Nanobody design against a Reichenbachiella tetratricopeptide repeat protein

The target is a tetratricopeptide repeat protein from Reichenbachiella, possibly just one domain of it: MEKGSVTKFDKIEDLSIDSADFPDDLVTENLASILEEQENYEKAISMYDKLILKNPEKKTYFASQIEKLKKLI

The starting nanobody, numbered sequentially along its chain, is: QVQLVESGGGLVQAGGSLRLSCAASGFTSAIYYAHWYRQAPGKEREWVAAINTRTGDTHYADSVKGRFTISRDNAKNTVYLQMNSLKPEDTAVYYCNVVALFAGSPPEEYWGQGTQVTVSS

Predicted structure:
């Protein structure tokens, strides 16, 4: 058993969410928050990237979330 | 400093076409999202279309899908709105809006002055 390799075994969330390109039906603030909580920052950014176009009412909030997450990568 | 200048508005007969341009200057290393809005007399401003200038991804209001196309020319730092099959209901002042991401600062939102589009019967 390899020590220090938990990060490789922690990509189960990546496998359950195919890629950074989500179907439009799956693009939600709730999923973006879950991805962030699981430290899946690149997928969370991709989610906010789509939300800023899909829901322009909140575009500045989504943009600020993207900037916050980019600092964590 | 960032400036947005719209152009391409005018008078056109129903069924005609126009292409609006939004020229952006003062952006250095920003990733930004461009939007078109419109406001007809006596109505609230309405969102029309959006583009991610990095990826080319687009989204449209239902009222313009299939007739309008938003696009970007990266070399010219310009966003376009191609408007086809125009209707009198499309008569409005069209505004360019940009949300820009700058390294080390909060996102910023910018508006142009607007360009008038008038569609006659």
């Amino acid at each position: 058993m390899e020590k220090g390799s938990v990060t490789k075994f922690d990509k189960i969330e990546d496998l359950s969410i195919d890629s950074a390109d989500f179907p439009d039906d799956l693009v939600t603030e709730n999923l973006a928050s879950i991805l962030e909580e699981q430290e899946n920052y690149e997928k969370a950014i991709s989610m906010y990237d789509k939300l800023i176009l899909k829901n322009p009412e909140k575009k500045t909030y989504f943009a600020s979330q993207i900037e916050k997450l980019k600092k964590l990568i | 400093q960032v400036q947005l200048v719209e152009s391409g508005g005018g008078l056109v007969q129903a069924g005609g076409s126009l292409r609006l341009s939004c020229a952006a200057s003062g952006f250095t290393s920003a990733i930004y999202y461009a939007h078109w809005y419109r406001q007809a007399p006596g109505k609230e401003r309405e969102w029309v279309a959006a583009i991610n200038t990095r990826t080319g991804d687009t989204h449209y209001a239902d009222s313009v899908k299939g007739r309008f196309t938003i696009s970007r020319d990266n070399a010219k730092n310009t966003v376009y709105l191609q408007m086809n099959s125009l209707k009198p209901e499309d008569t409005a002042v069209y505004y360019c809006n940009v949300v820009a991401l700058f390294a080390g600062s909060p996102p910023e939102e910018y508006w142009g002055q607007g360009t008038q589009v008038t569609v006659s019967s």

Nothing here is tested in a laboratory, and all structures and effects on binding are a model's predictions.

Problem: The starting nanobody is the baseline. What follows from swapping Y to D at position 33 (CDR1) and D to L at position 57 (CDR2)?

Solution: Predicted affinity is lower. In the baseline, Y33 hydrogen-bonds to target D49 and rests against D49 and I52, while binder D57 only grazes target K50 and L53. The variant has no reliable docked structure. An aspartate facing D49 could be repelled, but the two swaps cannot be judged separately.

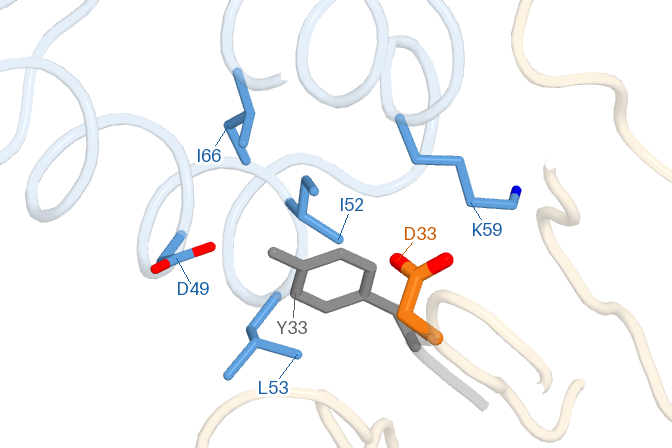
Y to D at position 33 near target D49, I52 and L53, with the old side chain gray, the new one orange and target residues blue. The close-ups each come from a single predicted structure, whose polar contacts are dashed; the text follows the consensus of the predictions, so the two can differ.

Problem: How does L to R at position 101, in CDR3, affect the design?

Solution: The swap is predicted to be severely damaging. L101 lies against target A63 and E67, and with arginine the complex cannot be modelled with confidence. Although arginine could in principle pair with E67, the site seems to prefer compact, nonpolar packing.

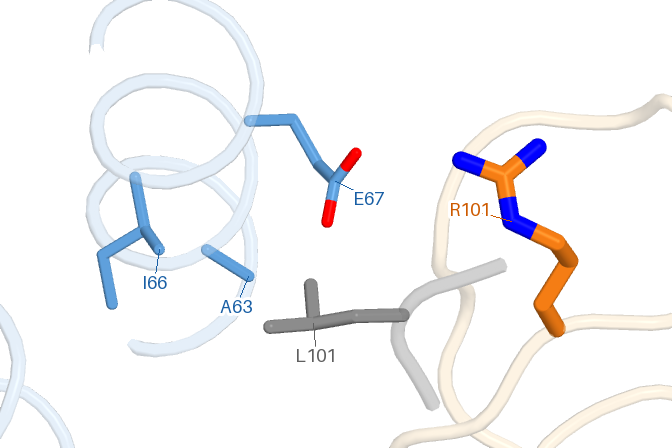
L to R at position 101, overlaid on the baseline pose with target A63, I66 and E67.

Problem: What is the effect of R to Y at position 54, in CDR2?

Solution: This variant is a poorer predicted binder. R54 forms a salt bridge with target D49, which a neutral tyrosine cannot reproduce. The variant's placement is uncertain, but losing a positive charge beside that acid is a plausible cause.

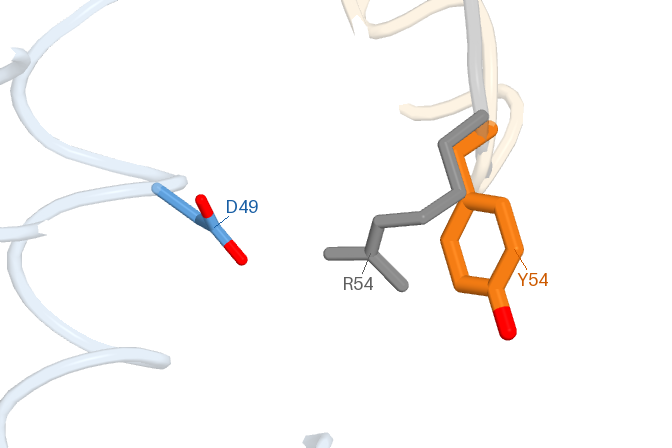
R to Y at position 54, with target D49.

Problem: CDR3 takes P to R at position 107. What happens?

Solution: The swap is expected to reduce affinity. P107 sits against A63, S64 and E67 on a target helix, and the model finds no dependable arrangement with arginine. Proline's small ring may both fit this surface and stiffen the loop, neither of which a long, flexible side chain would do as well.

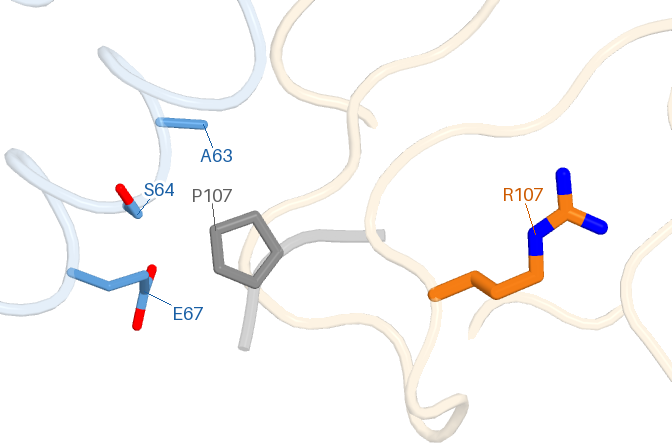
P to R at position 107, overlaid on the baseline pose with target A63, S64 and E67.

Problem: How does the nanobody fare with Y to H at position 33?

Solution: Predicted affinity is much lower. Y33 combines a hydrogen bond to target D49 with packing on I52, whereas the histidine variant yields no trustworthy complex. Histidine is also aromatic and can donate a hydrogen bond, but it may be too short and polar to do both jobs.

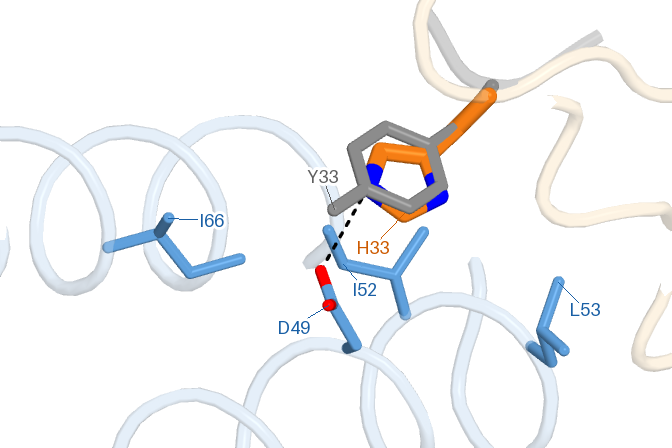
Y to H at position 33, with target D49, I52, L53 and I66.

Problem: This round combines A to Y at position 50 and R to S at position 54, in CDR2, with E to T at position 109, in CDR3. What results?

Solution: The combination is predicted to be highly damaging. In the baseline, A50 touches target L53, R54 pairs with target D49, and E109 pairs with target K59 while resting on T60. The variant cannot be placed reliably. It removes two charged partners and adds bulk where an alanine already reaches the target, and any of these could contribute.

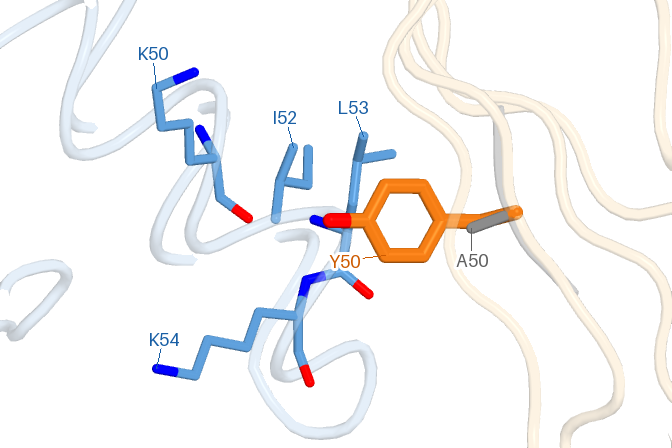
A to Y at position 50, overlaid on the baseline pose with target K50, I52, L53 and K54.

Problem: What does E to L at position 109 do?

Solution: It gives a far poorer predicted binder. Leucine might imitate the packing of E109 on target T60, but it cannot form the salt bridge to K59. No convincing complex emerges, which suggests that the charge pair matters.

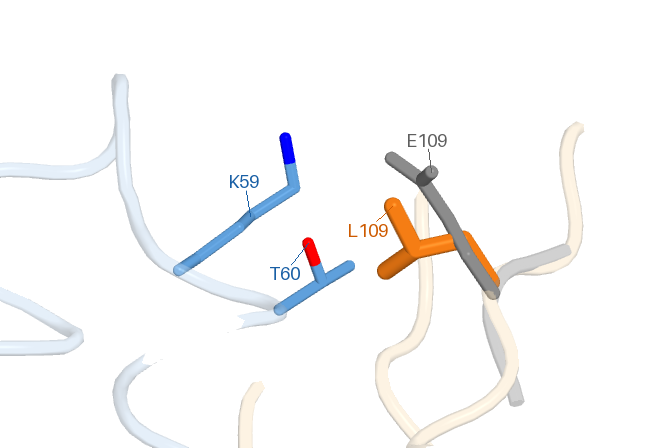
E to L at position 109, overlaid on the baseline pose with target K59 and T60.

Problem: What is the outcome of Y to R at position 33?

Solution: The swap is expected to reduce affinity sharply, and the binding geometry becomes uncertain. Arginine offers a charge complementary to target D49 but lacks the rigid aromatic ring that Y33 lays against D49 and I52. Matching the charge appears insufficient here.

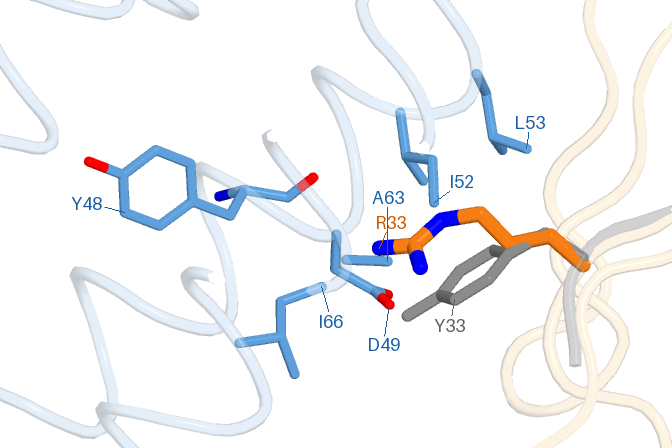
Y to R at position 33, overlaid on the baseline pose with target residues including D49, I52 and L53.

Problem: How does A to L at position 50 compare with the baseline?

Solution: Predicted affinity is lower. Binder A50 already meets target L53 with only a methyl group, and the leucine variant has no well-determined docking. Leucine suits a nonpolar neighbor chemically, so lack of room is the likelier explanation.

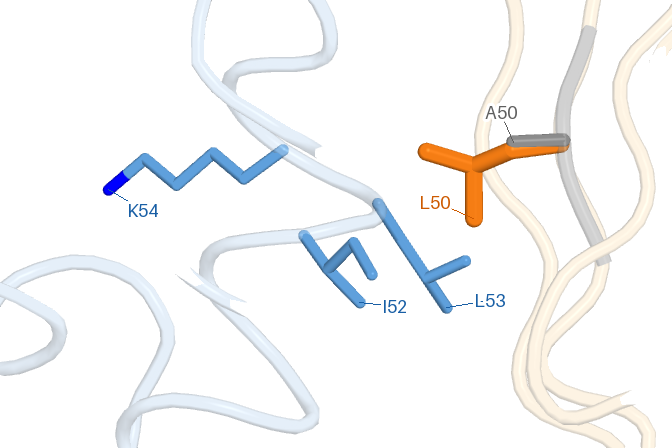
A to L at position 50, overlaid on the baseline pose with target I52, L53 and K54.

Problem: What comes of pairing Y to M at position 33 with R to N at position 54?

Solution: The pair is predicted to be very damaging. Target D49 accepts a hydrogen bond from Y33 and forms a salt bridge with R54, and this round replaces both partners. With no credible structure for the variant, the share due to each swap is unclear.

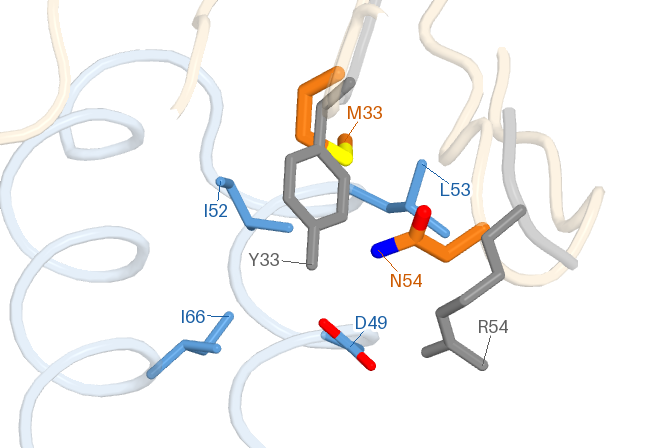
Y to M at position 33 and R to N at position 54, with target D49, I52, L53 and I66.

Problem: What happens with E to K at position 109?

Solution: The result is a much poorer predicted binder, with no secure placement on the target. A positive side chain replaces the acid that pairs with target K59, so repulsion is possible. Since neutral leucine also does badly, losing the salt bridge may be explanation enough.

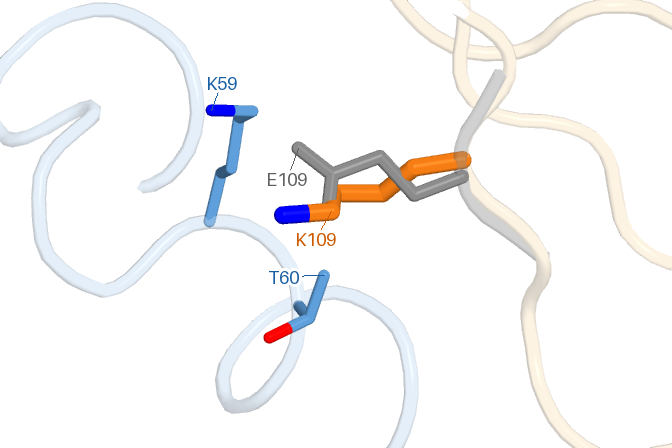
E to K at position 109, overlaid on the baseline pose with target K59 and T60.

Problem: What is the effect of V to L at position 99, in CDR3?

Solution: The swap is expected to enhance affinity. V99 touches only target K59, while L99 reaches I52 and A63 as well, so the extra carbon probably fills nonpolar space between them. The salt bridge from binder R54 to target D49 disappears, showing that this design can do without it. L99 joins the baseline.

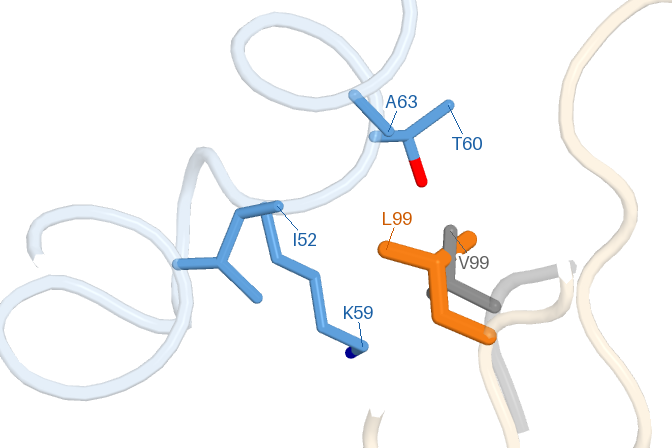
V to L at position 99, with target I52, K59, T60 and A63.

Problem: On the baseline carrying L99, what does Y to M at position 33 do alone?

Solution: Predicted affinity is far lower, and the model cannot settle on a complex. Methionine could offer nonpolar contact with target I52, but it has neither the ring of Y33 nor the hydroxyl that bonds to target D49. Together with the histidine and arginine results, this suggests that tyrosine's particular shape and bonding are needed.

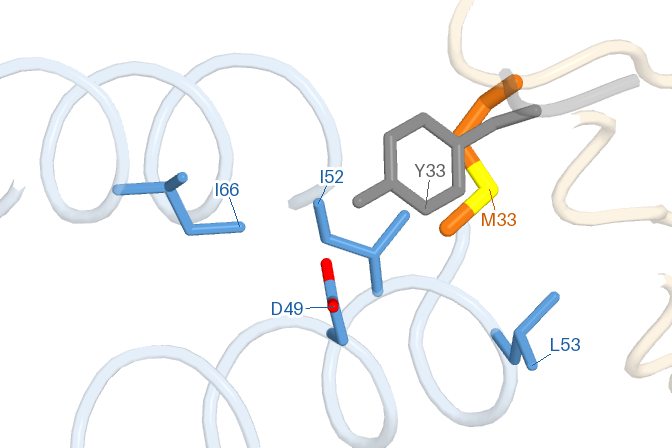
Y to M at position 33, with target D49, I52, L53 and I66.

Problem: How does the design respond to Y to K at position 32, in CDR1, together with E to A at position 108, in CDR3?

Solution: The pair is predicted to be advantageous. Y32 has no lasting target contact, but K32 forms a salt bridge with target D49. Position 108 stays off the target with either residue. Elsewhere, the backbone of binder F102 gains a hydrogen bond to target E67, binder E109 packs against target K59, and binder H35 loses a contact with target I52. The new salt bridge is a plausible cause, though this round does not isolate it. Both swaps enter the baseline.

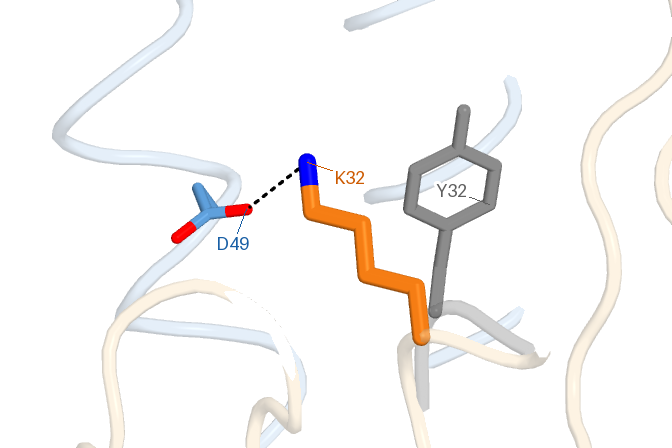
Y to K at position 32, with target D49.

Problem: What results from Y to E at position 33, I to R at position 51 (CDR2) and N to Q at position 97 (CDR3)?

Solution: The variant is a far poorer predicted binder and cannot be docked with confidence. Binder I51 and N97 only brush target L53 and K59, respectively, whereas Y33 engages target D49 and I52. Putting an acid in its place is the obvious suspect, though the other swaps may also contribute.

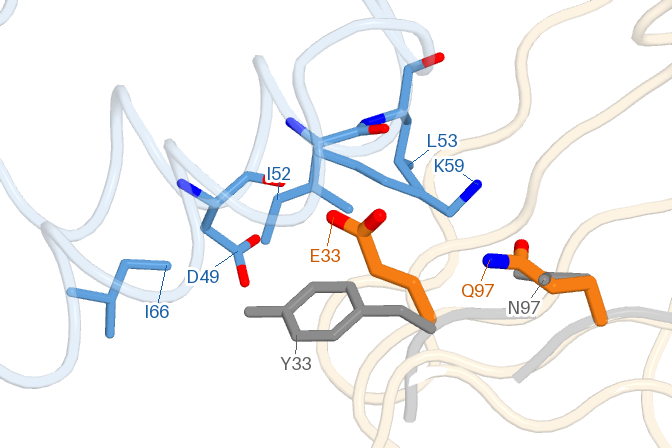
Y to E at position 33 and N to Q at position 97, overlaid on the baseline pose with target residues including D49, I52 and K59.

Problem: This round makes A to V at position 34 (CDR1), D to R at position 57 (CDR2) and A to P at position 103 (CDR3). What happens?

Solution: Predicted affinity is higher. In the baseline, D57 pairs with target K50 but lies near the like-charged D49. R57 instead forms a salt bridge with target D24 and lies along K50 and L53, despite sharing the charge of K50. Binder H35 also regains target I52. Positions 34 and 103 have no persistent target contact before or after, so R57 offers the most visible explanation, but effects on loop shape cannot be excluded. All three swaps are carried forward.

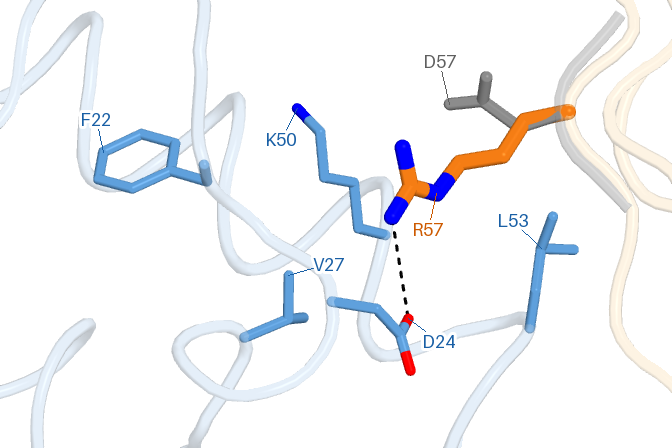
D to R at position 57, with target F22, D24, V27, K50 and L53.

Problem: What does S to G at position 105, in CDR3, do?

Solution: It is predicted to be tolerated, with no clear change. S105 only skims target E67, and G105 makes no regular contact. Binder P107 also loses touch with E67, apparently at little cost. The baseline keeps S105.

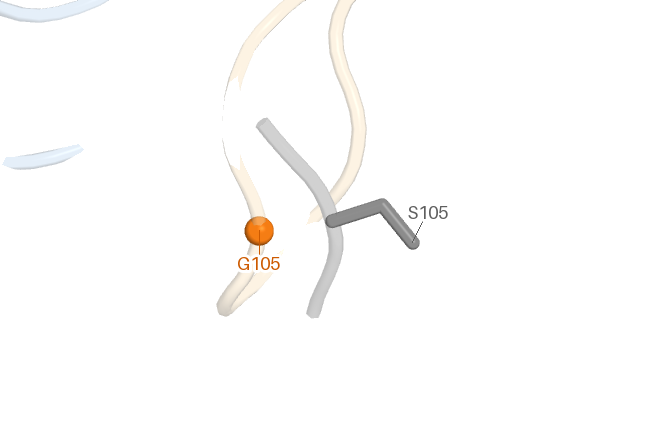
S to G at position 105, with no target residue near enough to draw.

Problem: What is the effect of A to E at position 108, which restores the starting residue?

Solution: Predicted affinity is about the same. Neither residue holds a target contact, while binder H59 gains a hydrogen bond to target D24 and binder P107 loses target E67. This indifference suggests that K32 drove the earlier gain it shared with A108. The baseline retains A108.

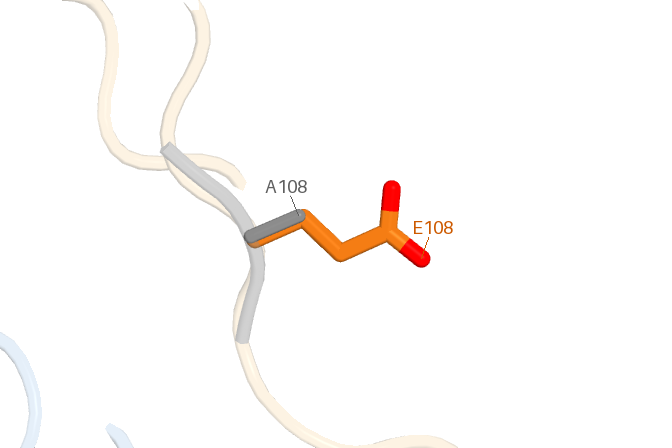
A to E at position 108, with no target residue near enough to draw.

Problem: What follows from T to S at position 55, in CDR2, combined with A to E at position 108?

Solution: The variant is a comparable predicted binder. Neither position consistently touches the target, before or after. Binder H59 again bonds to target D24 and binder P107 again loses target E67, so the serine seems to add nothing. The baseline stands.

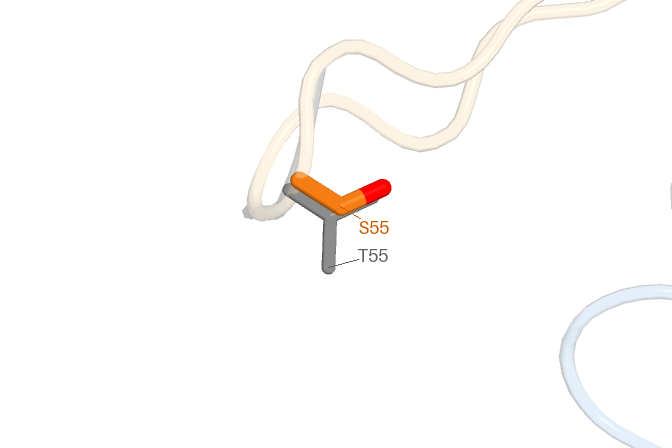
T to S at position 55, with no target residue near enough to draw.

The best design overall carries K32, V34, R57, L99, P103 and A108. It is a far better predicted binder than the starting nanobody, and its interface is modelled with confidence. Its sequence is: QVQLVESGGGLVQAGGSLRLSCAASGFTSAIKYVHWYRQAPGKEREWVAAINTRTGRTHYADSVKGRFTISRDNAKNTVYLQMNSLKPEDTAVYYCNVLALFPGSPPAEYWGQGTQVTVSS

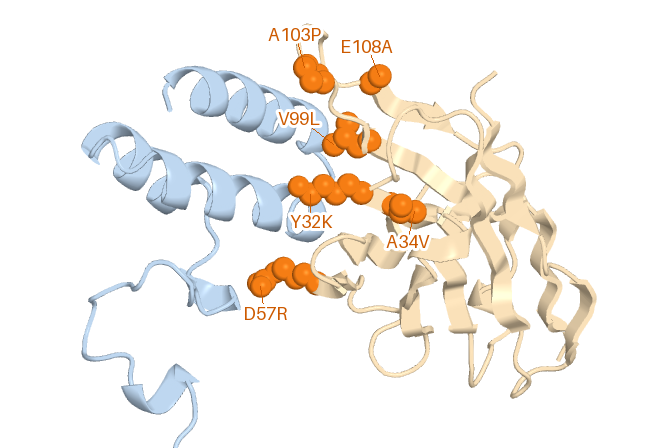
The final complex, with the target pale blue, the binder pale orange and side chains that differ from the start as orange spheres.

The predictions favor a binder that combines close nonpolar packing with well-placed charges. Around target D49 and I52, they favor tyrosine at binder position 33, supported by lysine at 32 and a hydrogen bond from N52. Target K59 is best served by an acid at binder position 109, with Y37 hydrogen-bonding to it and H35 packing alongside. Arginine at 57 reaches target D24 and belongs to a favored combination, although its own contribution is not isolated.

For packing, the predictions favor leucine at binder position 99 against target I52, K59 and A63, with leucine at 101 and proline at 107 along the helix bearing A63 and E67. Binder position 50 is best kept small beside target L53, while binder W47 covers target P56 and binder H59 covers target L53 and K54.

The predictions argue against replacing binder Y33, removing or reversing the charge at 109, enlarging position 50, or putting arginine at 101 or 107 merely because an acid is nearby. Tyrosine at 54 is also disfavored in the starting design, although R54 has no salt bridge in the final one. The swaps tried at binder positions 55, 105 and 108 make little predicted difference.